# Shaping a minibinder against an HNH nuclease domain protein

Our target is an HNH nuclease domain-containing protein from Bacillaceae, possibly one domain of it: MIGKYYPYSKEAQLYQNRKRTKNKNFSMAVKLAIFERDRYRCVKCGSHLIDSVPHHITYKSQGGQGTKRNGATTCRRCHDWAHHKCQGPYGEPSSEGRKWFEDWRDRMLDEAGNLK

Our starting design is a minibinder of 68 residues: MSKEERKLFFRAAKAFLGRGDPEEVYKQVSAILEMDKKQVKIAKEVVKLMKKGPEEDYEKVFEKVVNR

Predicted structure:
């Protein structure tokens, strides 16, 4: 990136497009806002042993963006559950994990991703 | 670490100070903030000192560790 920059008509536009594609990740500011909203605890089981990256409630692979409303603090087990990789923390079927977080988002968060 | 990165570090570290020993705190905070090895060494020492003193001293603690 550095060393390549010059006039911005075309390169700046291409740079902005690449930047938007990469913005599916949470910025550091958004990531910390998610963790602080969730009191640095998993929103499903309450564990304080959380993954360093919040869960994308709408999956990144399916267009989920790095917004505060699309992030949830999870421990590793609940994060895997959200991806249908294991049972939930209380024995819930693996198939239910994704929808649980989608429903949690709609129930608990306003449009800005703050607790109602 | 820049001034802004230090502010983020103090915010995150403060959230964990009451939850475990310094080894667990700095490891979790370092992972969350995506610190490099140099920053992790600083964070490890700063967290130990943060647990000993009031929040008002965090910047002084950081400067002492960096200026060793």
């Amino acid at each position: 990136m550095i060393g390549k920059y010059y006039p911005y008509s075309k390169e700046a536009q291409l740079y902005q497009n690449r930047k938007r594609t990469k913005n599916k990740n949470f910025s550091m500011a958004v990531k910390l806002a998610i963790f602080e909203r969730d009191r640095y605890r998993c929103v499903k089981c309450g564990s304080h042993l959380i993954d360093s990256v919040p869960h994308h409630i709408t999956y990144k692979s399916q267009g989920g963006q790095g917004t505060k409303r699309n992030g949830a603090t999870t421990c590793r087990r609940c994060h895997d559950w959200a991806h249908h990789k294991c049972q939930g923390p209380y024995g819930e079927p693996s198939s239910e994990g994704r929808k649980w977080f989608e429903d949690w988002r709609d129930r608990m968060l306003d449009e800005a991703g703050n607790l109602k | 670490m820049s001034k802004e990165e230090r502010k983020l570090f103090f915010r995150a570290a403060k959230a964990f100070l009451g939850r475990g020993d310094p080894e667990e705190v700095y490891k979790q905070v370092s992972a969350i903030l995506e610190m490099d090895k140099k920053q992790v060494k600083i964070a490890k020492e700063v967290v130990k000192l943060m647990k000993k003193g009031p929040e008002e001293d965090y910047e002084k603690v950081f400067e002492k560790v960096v200026n060793r």

The site has a helical side, with target residues Met28, Lys31, Leu32, Phe35 and Glu36, and a loop side that includes Tyr40, His48, Leu49, Ile50 and Ser52.

From the binder's first helix, Leu8 rests on target Leu32, Arg11 forms a salt bridge with target Glu36, and Ala15 and Phe16 lie against target Tyr40. Binder Arg19 follows in a loop. From the second helix, Ile32 and Leu33 supply nonpolar contacts, and just beyond them Glu34 pairs with target Lys31.

Every structure and binding change you will meet is a computed prediction, not an observation. Each round makes substitutions in the best binder so far, which we call the reference.

## The binder's two contact helices

When we change alanine 31 to isoleucine and isoleucine 32 to methionine, contact with the target is predicted to weaken sharply. In the reference, binder Ile32 makes a backbone hydrogen bond to target Lys31 and nestles against target Phe35, Tyr40 and Ser52, while binder Ala31 only grazes the surface. The variant cannot be placed reliably. Perhaps flexible methionine fits less well, or position 31 lacks room.

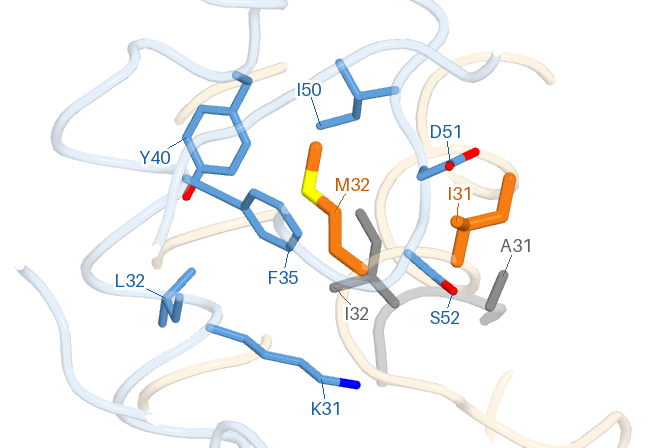
Alanine 31 to isoleucine and isoleucine 32 to methionine near target Lys31, Phe35 and Tyr40, with old side chains gray, new ones orange and target residues blue. Only one of the repeated predictions is pictured each time, with dashes for its possible hydrogen bonds; only those that persist from model to model count as bonds in the text.

The computed outcome for arginine 11 to tyrosine with phenylalanine 16 to leucine, set against the reference, is a loss. Binder Leu16 still meets target Tyr40, as Ala12 now does, but neutral Tyr11 cannot keep the salt bridge to target Glu36. Binder Arg19 also loses its hydrogen bonds to the backbone of target Arg39 and Tyr40. Either polar loss could matter.

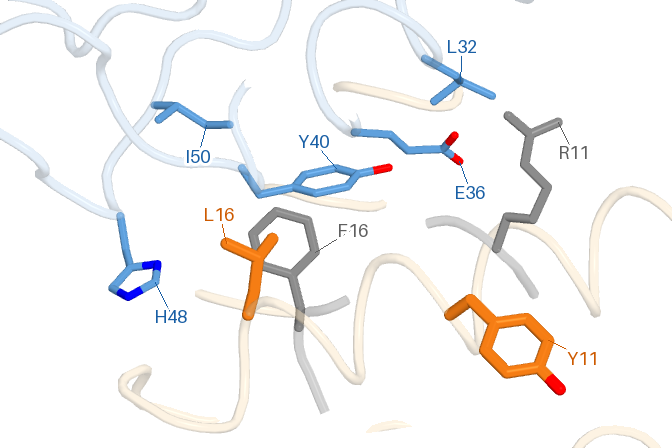
Arginine 11 to tyrosine and phenylalanine 16 to leucine, with target Glu36 and Tyr40.

Predicted binding after arginine 11 to lysine and valine 29 to isoleucine: reduced, tentatively. Lysine preserves the bridge to target Glu36, and binder position 29 has no lasting contact in either form. Binder Ala12 and Gln28 even pick up target Tyr40 and Leu49, respectively, so the contacts do not explain the decline.

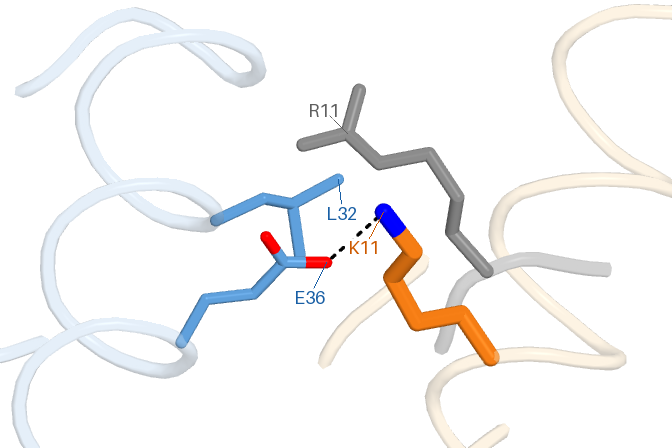
Arginine 11 to lysine beside target Leu32 and Glu36.

With leucine 8 to glutamate and leucine 33 to isoleucine, the modelled grip loosens greatly, and no dependable bound arrangement emerges. Both binder leucines cover target Leu32 in the reference, and Leu33 also reaches target Met28. A charge is plausibly costly on that greasy patch, although isoleucine's earlier branching could also spoil the fit.

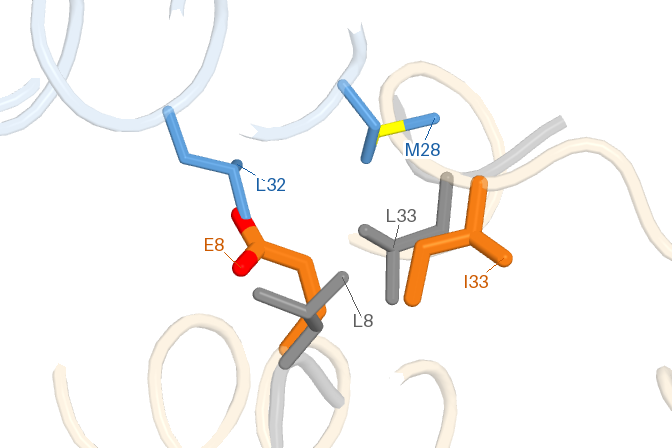
Leucine 8 to glutamate and leucine 33 to isoleucine, overlaid on the reference pose near target Met28 and Leu32.

The short version for alanine 31 to leucine with leucine 33 to aspartate: much worse binding is expected. Where this variant sits is uncertain. Aspartate is short and charged, so it probably cannot replace leucine against target Met28 and Leu32, but the added bulk at binder position 31 may contribute too.

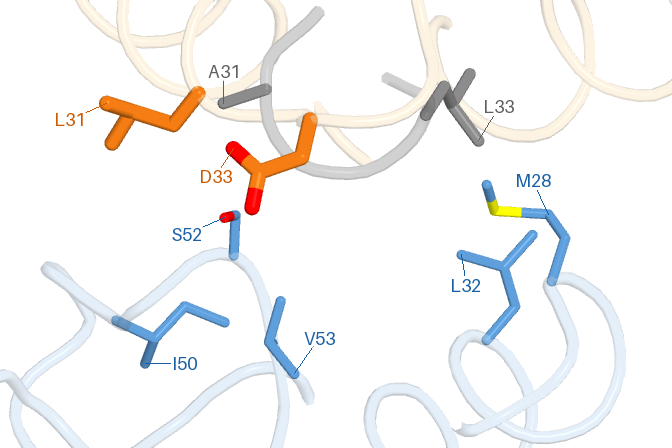
Alanine 31 to leucine and leucine 33 to aspartate, overlaid on the reference pose near target Met28, Leu32 and Ser52.

When we apply arginine 11 to tyrosine and glutamine 28 to methionine, contact should weaken markedly, according to the prediction. No convincing complex results. Tyrosine again removes the charge that pairs with target Glu36, while methionine replaces a polar binder residue that skims target His48, Leu49 and Ile50. We cannot separate the two effects.

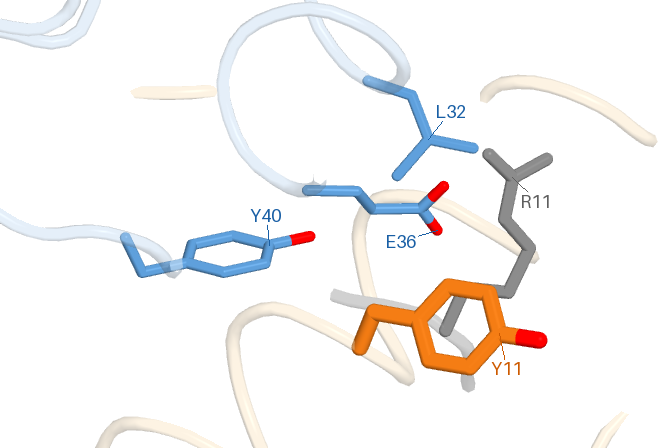
Arginine 11 to tyrosine, with target Leu32, Glu36 and Tyr40.

For alanine 31 to leucine with isoleucine 32 to tyrosine, the computed outcome is a large loss, with no trustworthy placement. Tyrosine may be too big for the space beside target Phe35 and Tyr40. Notice, though, that both rounds replacing binder Ile32 also enlarge its neighbour Ala31, so either position could be responsible.

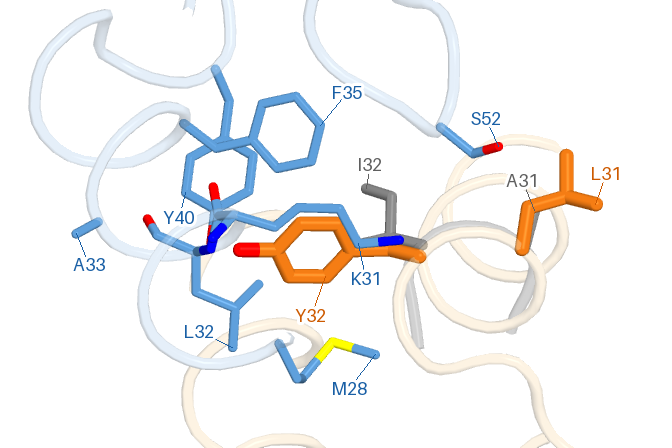
Alanine 31 to leucine and isoleucine 32 to tyrosine, overlaid on the reference pose near target Lys31, Phe35 and Tyr40.

## The first helix and the flanking loops

Modelled binding after leucine 8 to glycine and phenylalanine 16 to tyrosine: reduced, tentatively. Binder Tyr16 moves from target Tyr40 to His48, hydrogen bonding to its backbone. Glycine, however, gives up most of the contact with target Leu32 and tends to destabilize helices, and binder Arg19 loses its bonds to the target backbone. These costs seem to outweigh the gains, and the starting design remains our reference.

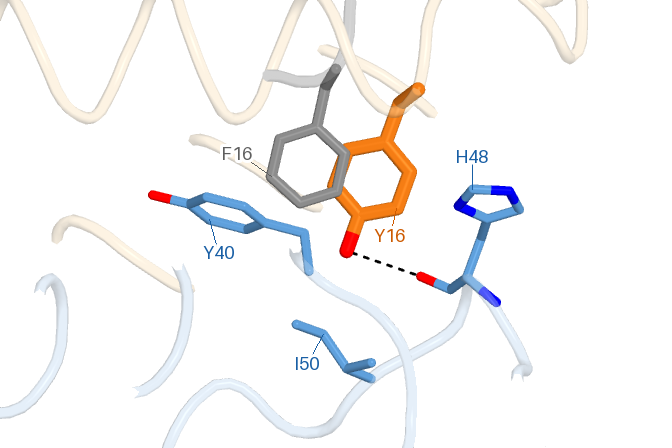
Phenylalanine 16 to tyrosine among target Tyr40, His48 and Ile50.

With leucine 8 to tryptophan and arginine 19 to tyrosine, the predicted grip tightens. The broad tryptophan ring reaches target Met28 as well as Leu32, and binder Ala12 settles against target Tyr40. Tyrosine stays against target His48. It gives up arginine's hydrogen bonds but also removes a positive charge near target Arg41. Wider nonpolar coverage, less repulsion or both may help. This variant becomes the reference.

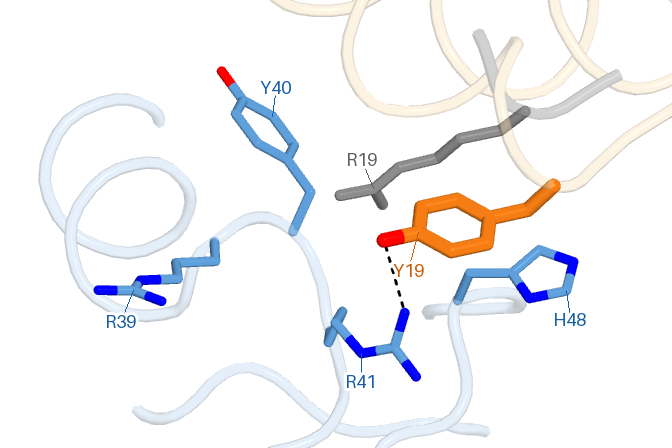
Arginine 19 to tyrosine, with target Arg39, Tyr40, Arg41 and His48.

The next round combines arginine 11 to isoleucine, tyrosine 19 to phenylalanine, glutamine 28 to phenylalanine and glutamate 34 to lysine. The short version: far worse predicted binding, with no reliable pose. The binder loses its partners for both target Glu36 and Lys31, and its new lysine may repel the latter. It also loses Gln28, which in this reference hydrogen bonds to the backbone of target His48.

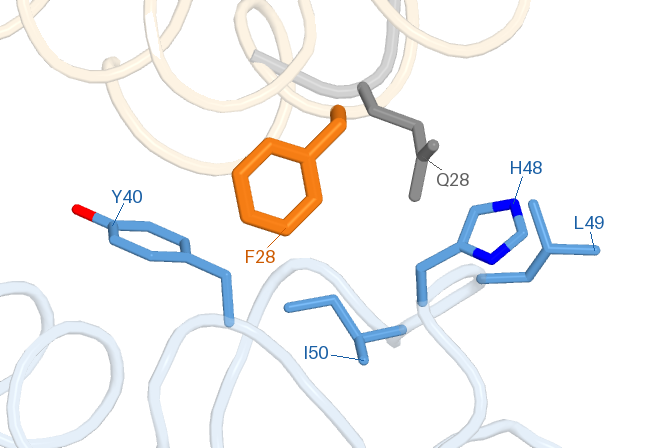
Glutamine 28 to phenylalanine, overlaid on the reference pose near target His48, Leu49 and Ile50.

When we change arginine 11 to lysine and glycine 18 to phenylalanine, contact is expected to strengthen. Lysine holds the bridge to target Glu36, while Phe18, in the binder's loop, finds no steady partner. The gains appear at binder Trp8, which adds target Phe35 and Tyr40 and a hydrogen bond to the backbone of target Leu32. The same lysine appears in an earlier losing pair, so we cannot simply credit it. Both substitutions carry forward.

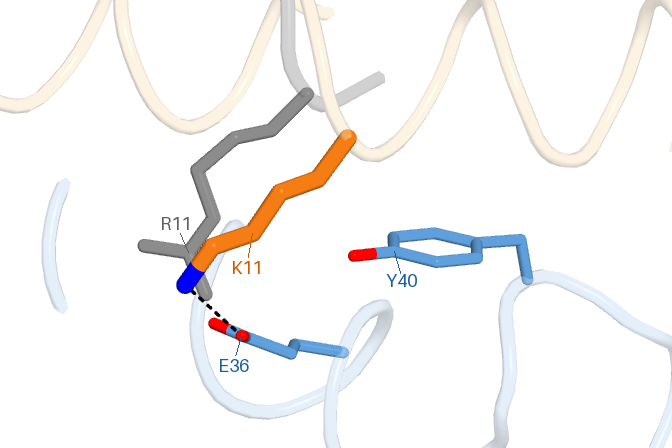
Arginine 11 to lysine beside target Glu36 and Tyr40.

## Beside the target's His48 loop

The computed outcome for glutamine 28 to arginine with valine 47 to phenylalanine is a heavy loss. Binder position 28 trades its hydrogen bond to target His48 for packing against target Leu49, and binder Ile32 slips off target Ile50. Phe47, in the binder's third helix, makes no stable target contact. Its bulk might disturb the binder's own fold.

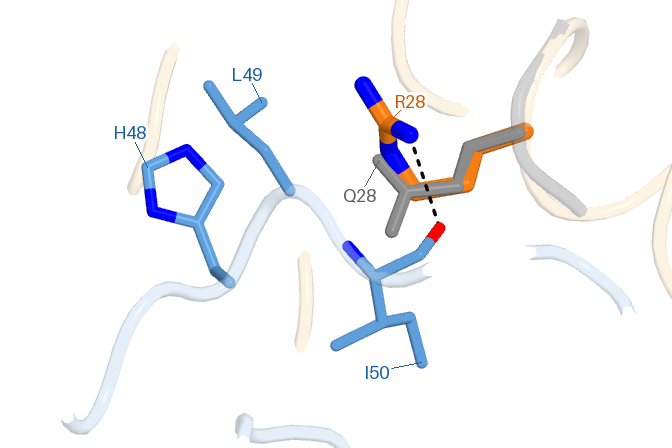
Glutamine 28 to arginine, with target His48, Leu49 and Ile50.

Now take phenylalanine 10 to leucine, glutamine 28 to arginine, valine 29 to isoleucine and lysine 48 to glutamate. Predicted binding: improved, tentatively. Binder Arg28 makes the same trade as before, and the other three positions, one in each of helices one to three, have no persistent target contact. The contacts leave this gain unexplained, though it casts suspicion on Phe47 in the previous round. All four substitutions enter the reference.

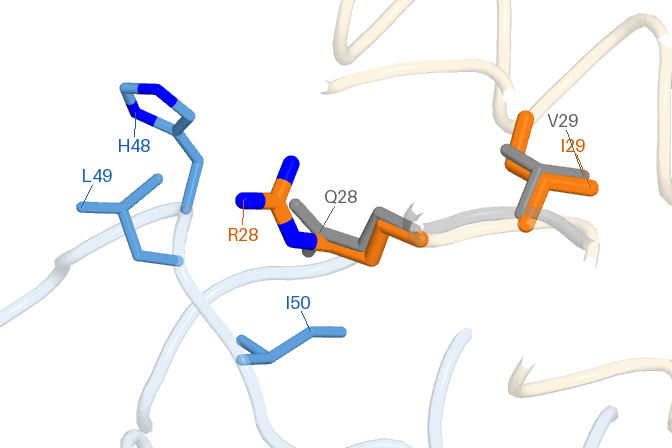
Glutamine 28 to arginine and valine 29 to isoleucine, with target His48, Leu49 and Ile50.

## Facing the target's Tyr40

With alanine 12 to tryptophan and tyrosine 19 to glutamate, the modelled grip loosens severely. Yet the contacts look reasonable. Trp12, in the binder's first helix, touches target Tyr40 and Ile50, and binder Glu19 forms a salt bridge with target Arg41. In exchange, tyrosine's packing against target Arg41 and His48 disappears, and binder Phe16 shifts from target Ile50 to Arg41. Tryptophan may displace its neighbour, or an exposed salt bridge may not repay the lost ring.

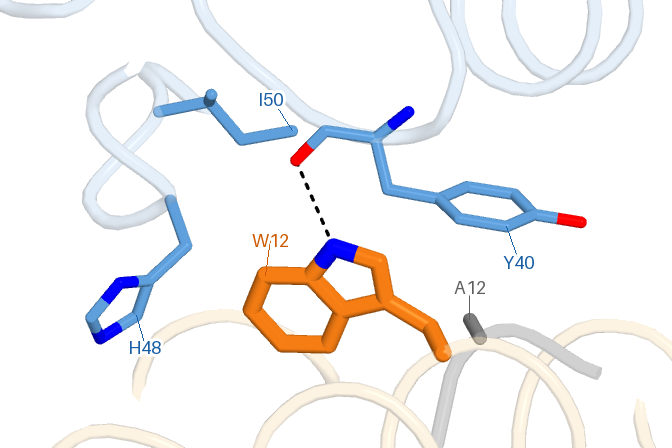
Alanine 12 to tryptophan among target Tyr40, His48 and Ile50.

The short version for alanine 12 to valine with glutamate 34 to aspartate: worse binding is expected. Valine only brushes target Leu32 and Tyr40. Aspartate keeps the charge but is one carbon shorter, apparently too short for the bridge to target Lys31, and its contact with target Met28 fades. Binder Trp8 also leaves target Phe35 and Tyr40 for Met28. The reference stands.

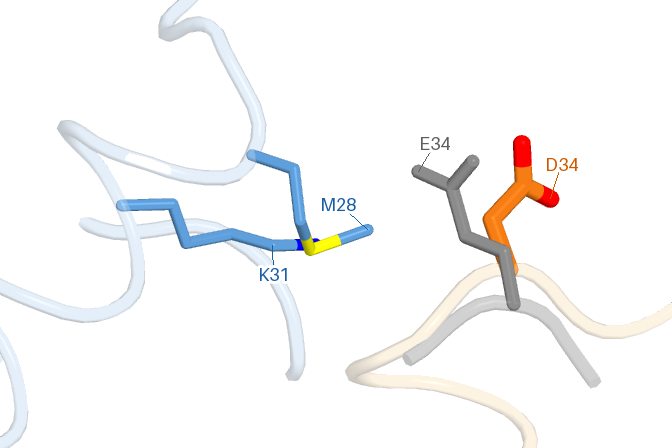
Glutamate 34 to aspartate beside target Met28 and Lys31.

When we apply alanine 12 to phenylalanine and glutamate 56 to lysine, contact is predicted to strengthen. Where alanine meets only target Tyr40, phenylalanine spans target Leu32, Phe35 and Tyr40. Binder Trp8 gives up those two rings and its hydrogen bond, and leans on target Glu36. Lys56, in a binder loop, has no steady target contact. Phenylalanine is therefore the likelier cause, perhaps fitting where valine is too small and tryptophan too large, but it is never tested alone. We keep both.

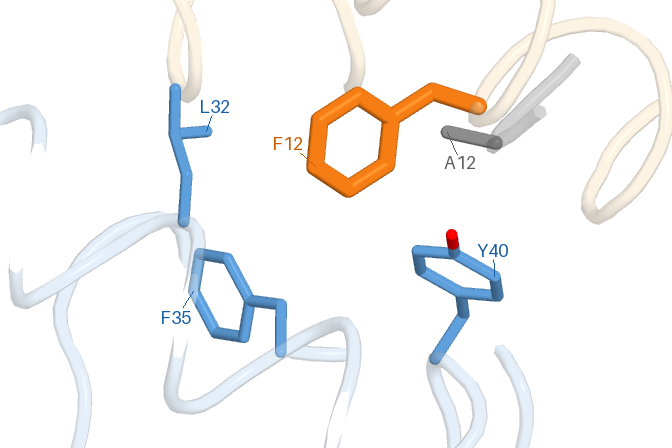
Alanine 12 to phenylalanine among target Leu32, Phe35 and Tyr40.

## The whole interface

That variant is our best overall, with a confidently modelled interface and far better predicted binding than the start: MSKEERKWFLKFAKAFLFYGDPEEVYKRISAILEMDKKQVKIAKEVVELMKKGPEKDYEKVFEKVVNR

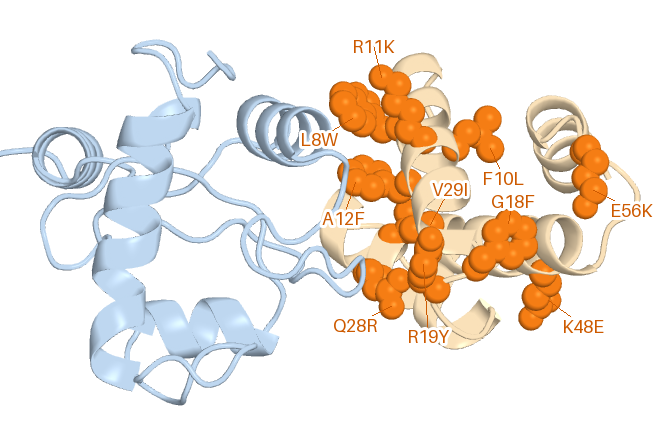
The final complex, with the target pale blue, the binder pale orange and side chains that differ from the start as orange spheres.

So what does this target want? The predictions favor a nonpolar centre over target Leu32, Phe35, Tyr40 and Ile50. The binder supplies it with aromatic Trp8, Phe12 and Phe16 and small Ala15 on one helix, and aliphatic Ile32 and Leu33 on the other.

At the rim, they favor a positive side chain at binder position 11 for target Glu36, and glutamate at 34 with the reach for target Lys31. Binder Tyr19 and Arg28 lie against target His48 and Leu49, respectively.

Because the substitutions come in groups, the warnings are inferences. On the binder, the predictions favor avoiding acidic residues at 8, 19 and 33, glycine at 8, and valine or tryptophan at 12. They also favor leaving Ala31 and Ile32 alone, and keeping both salt bridges intact.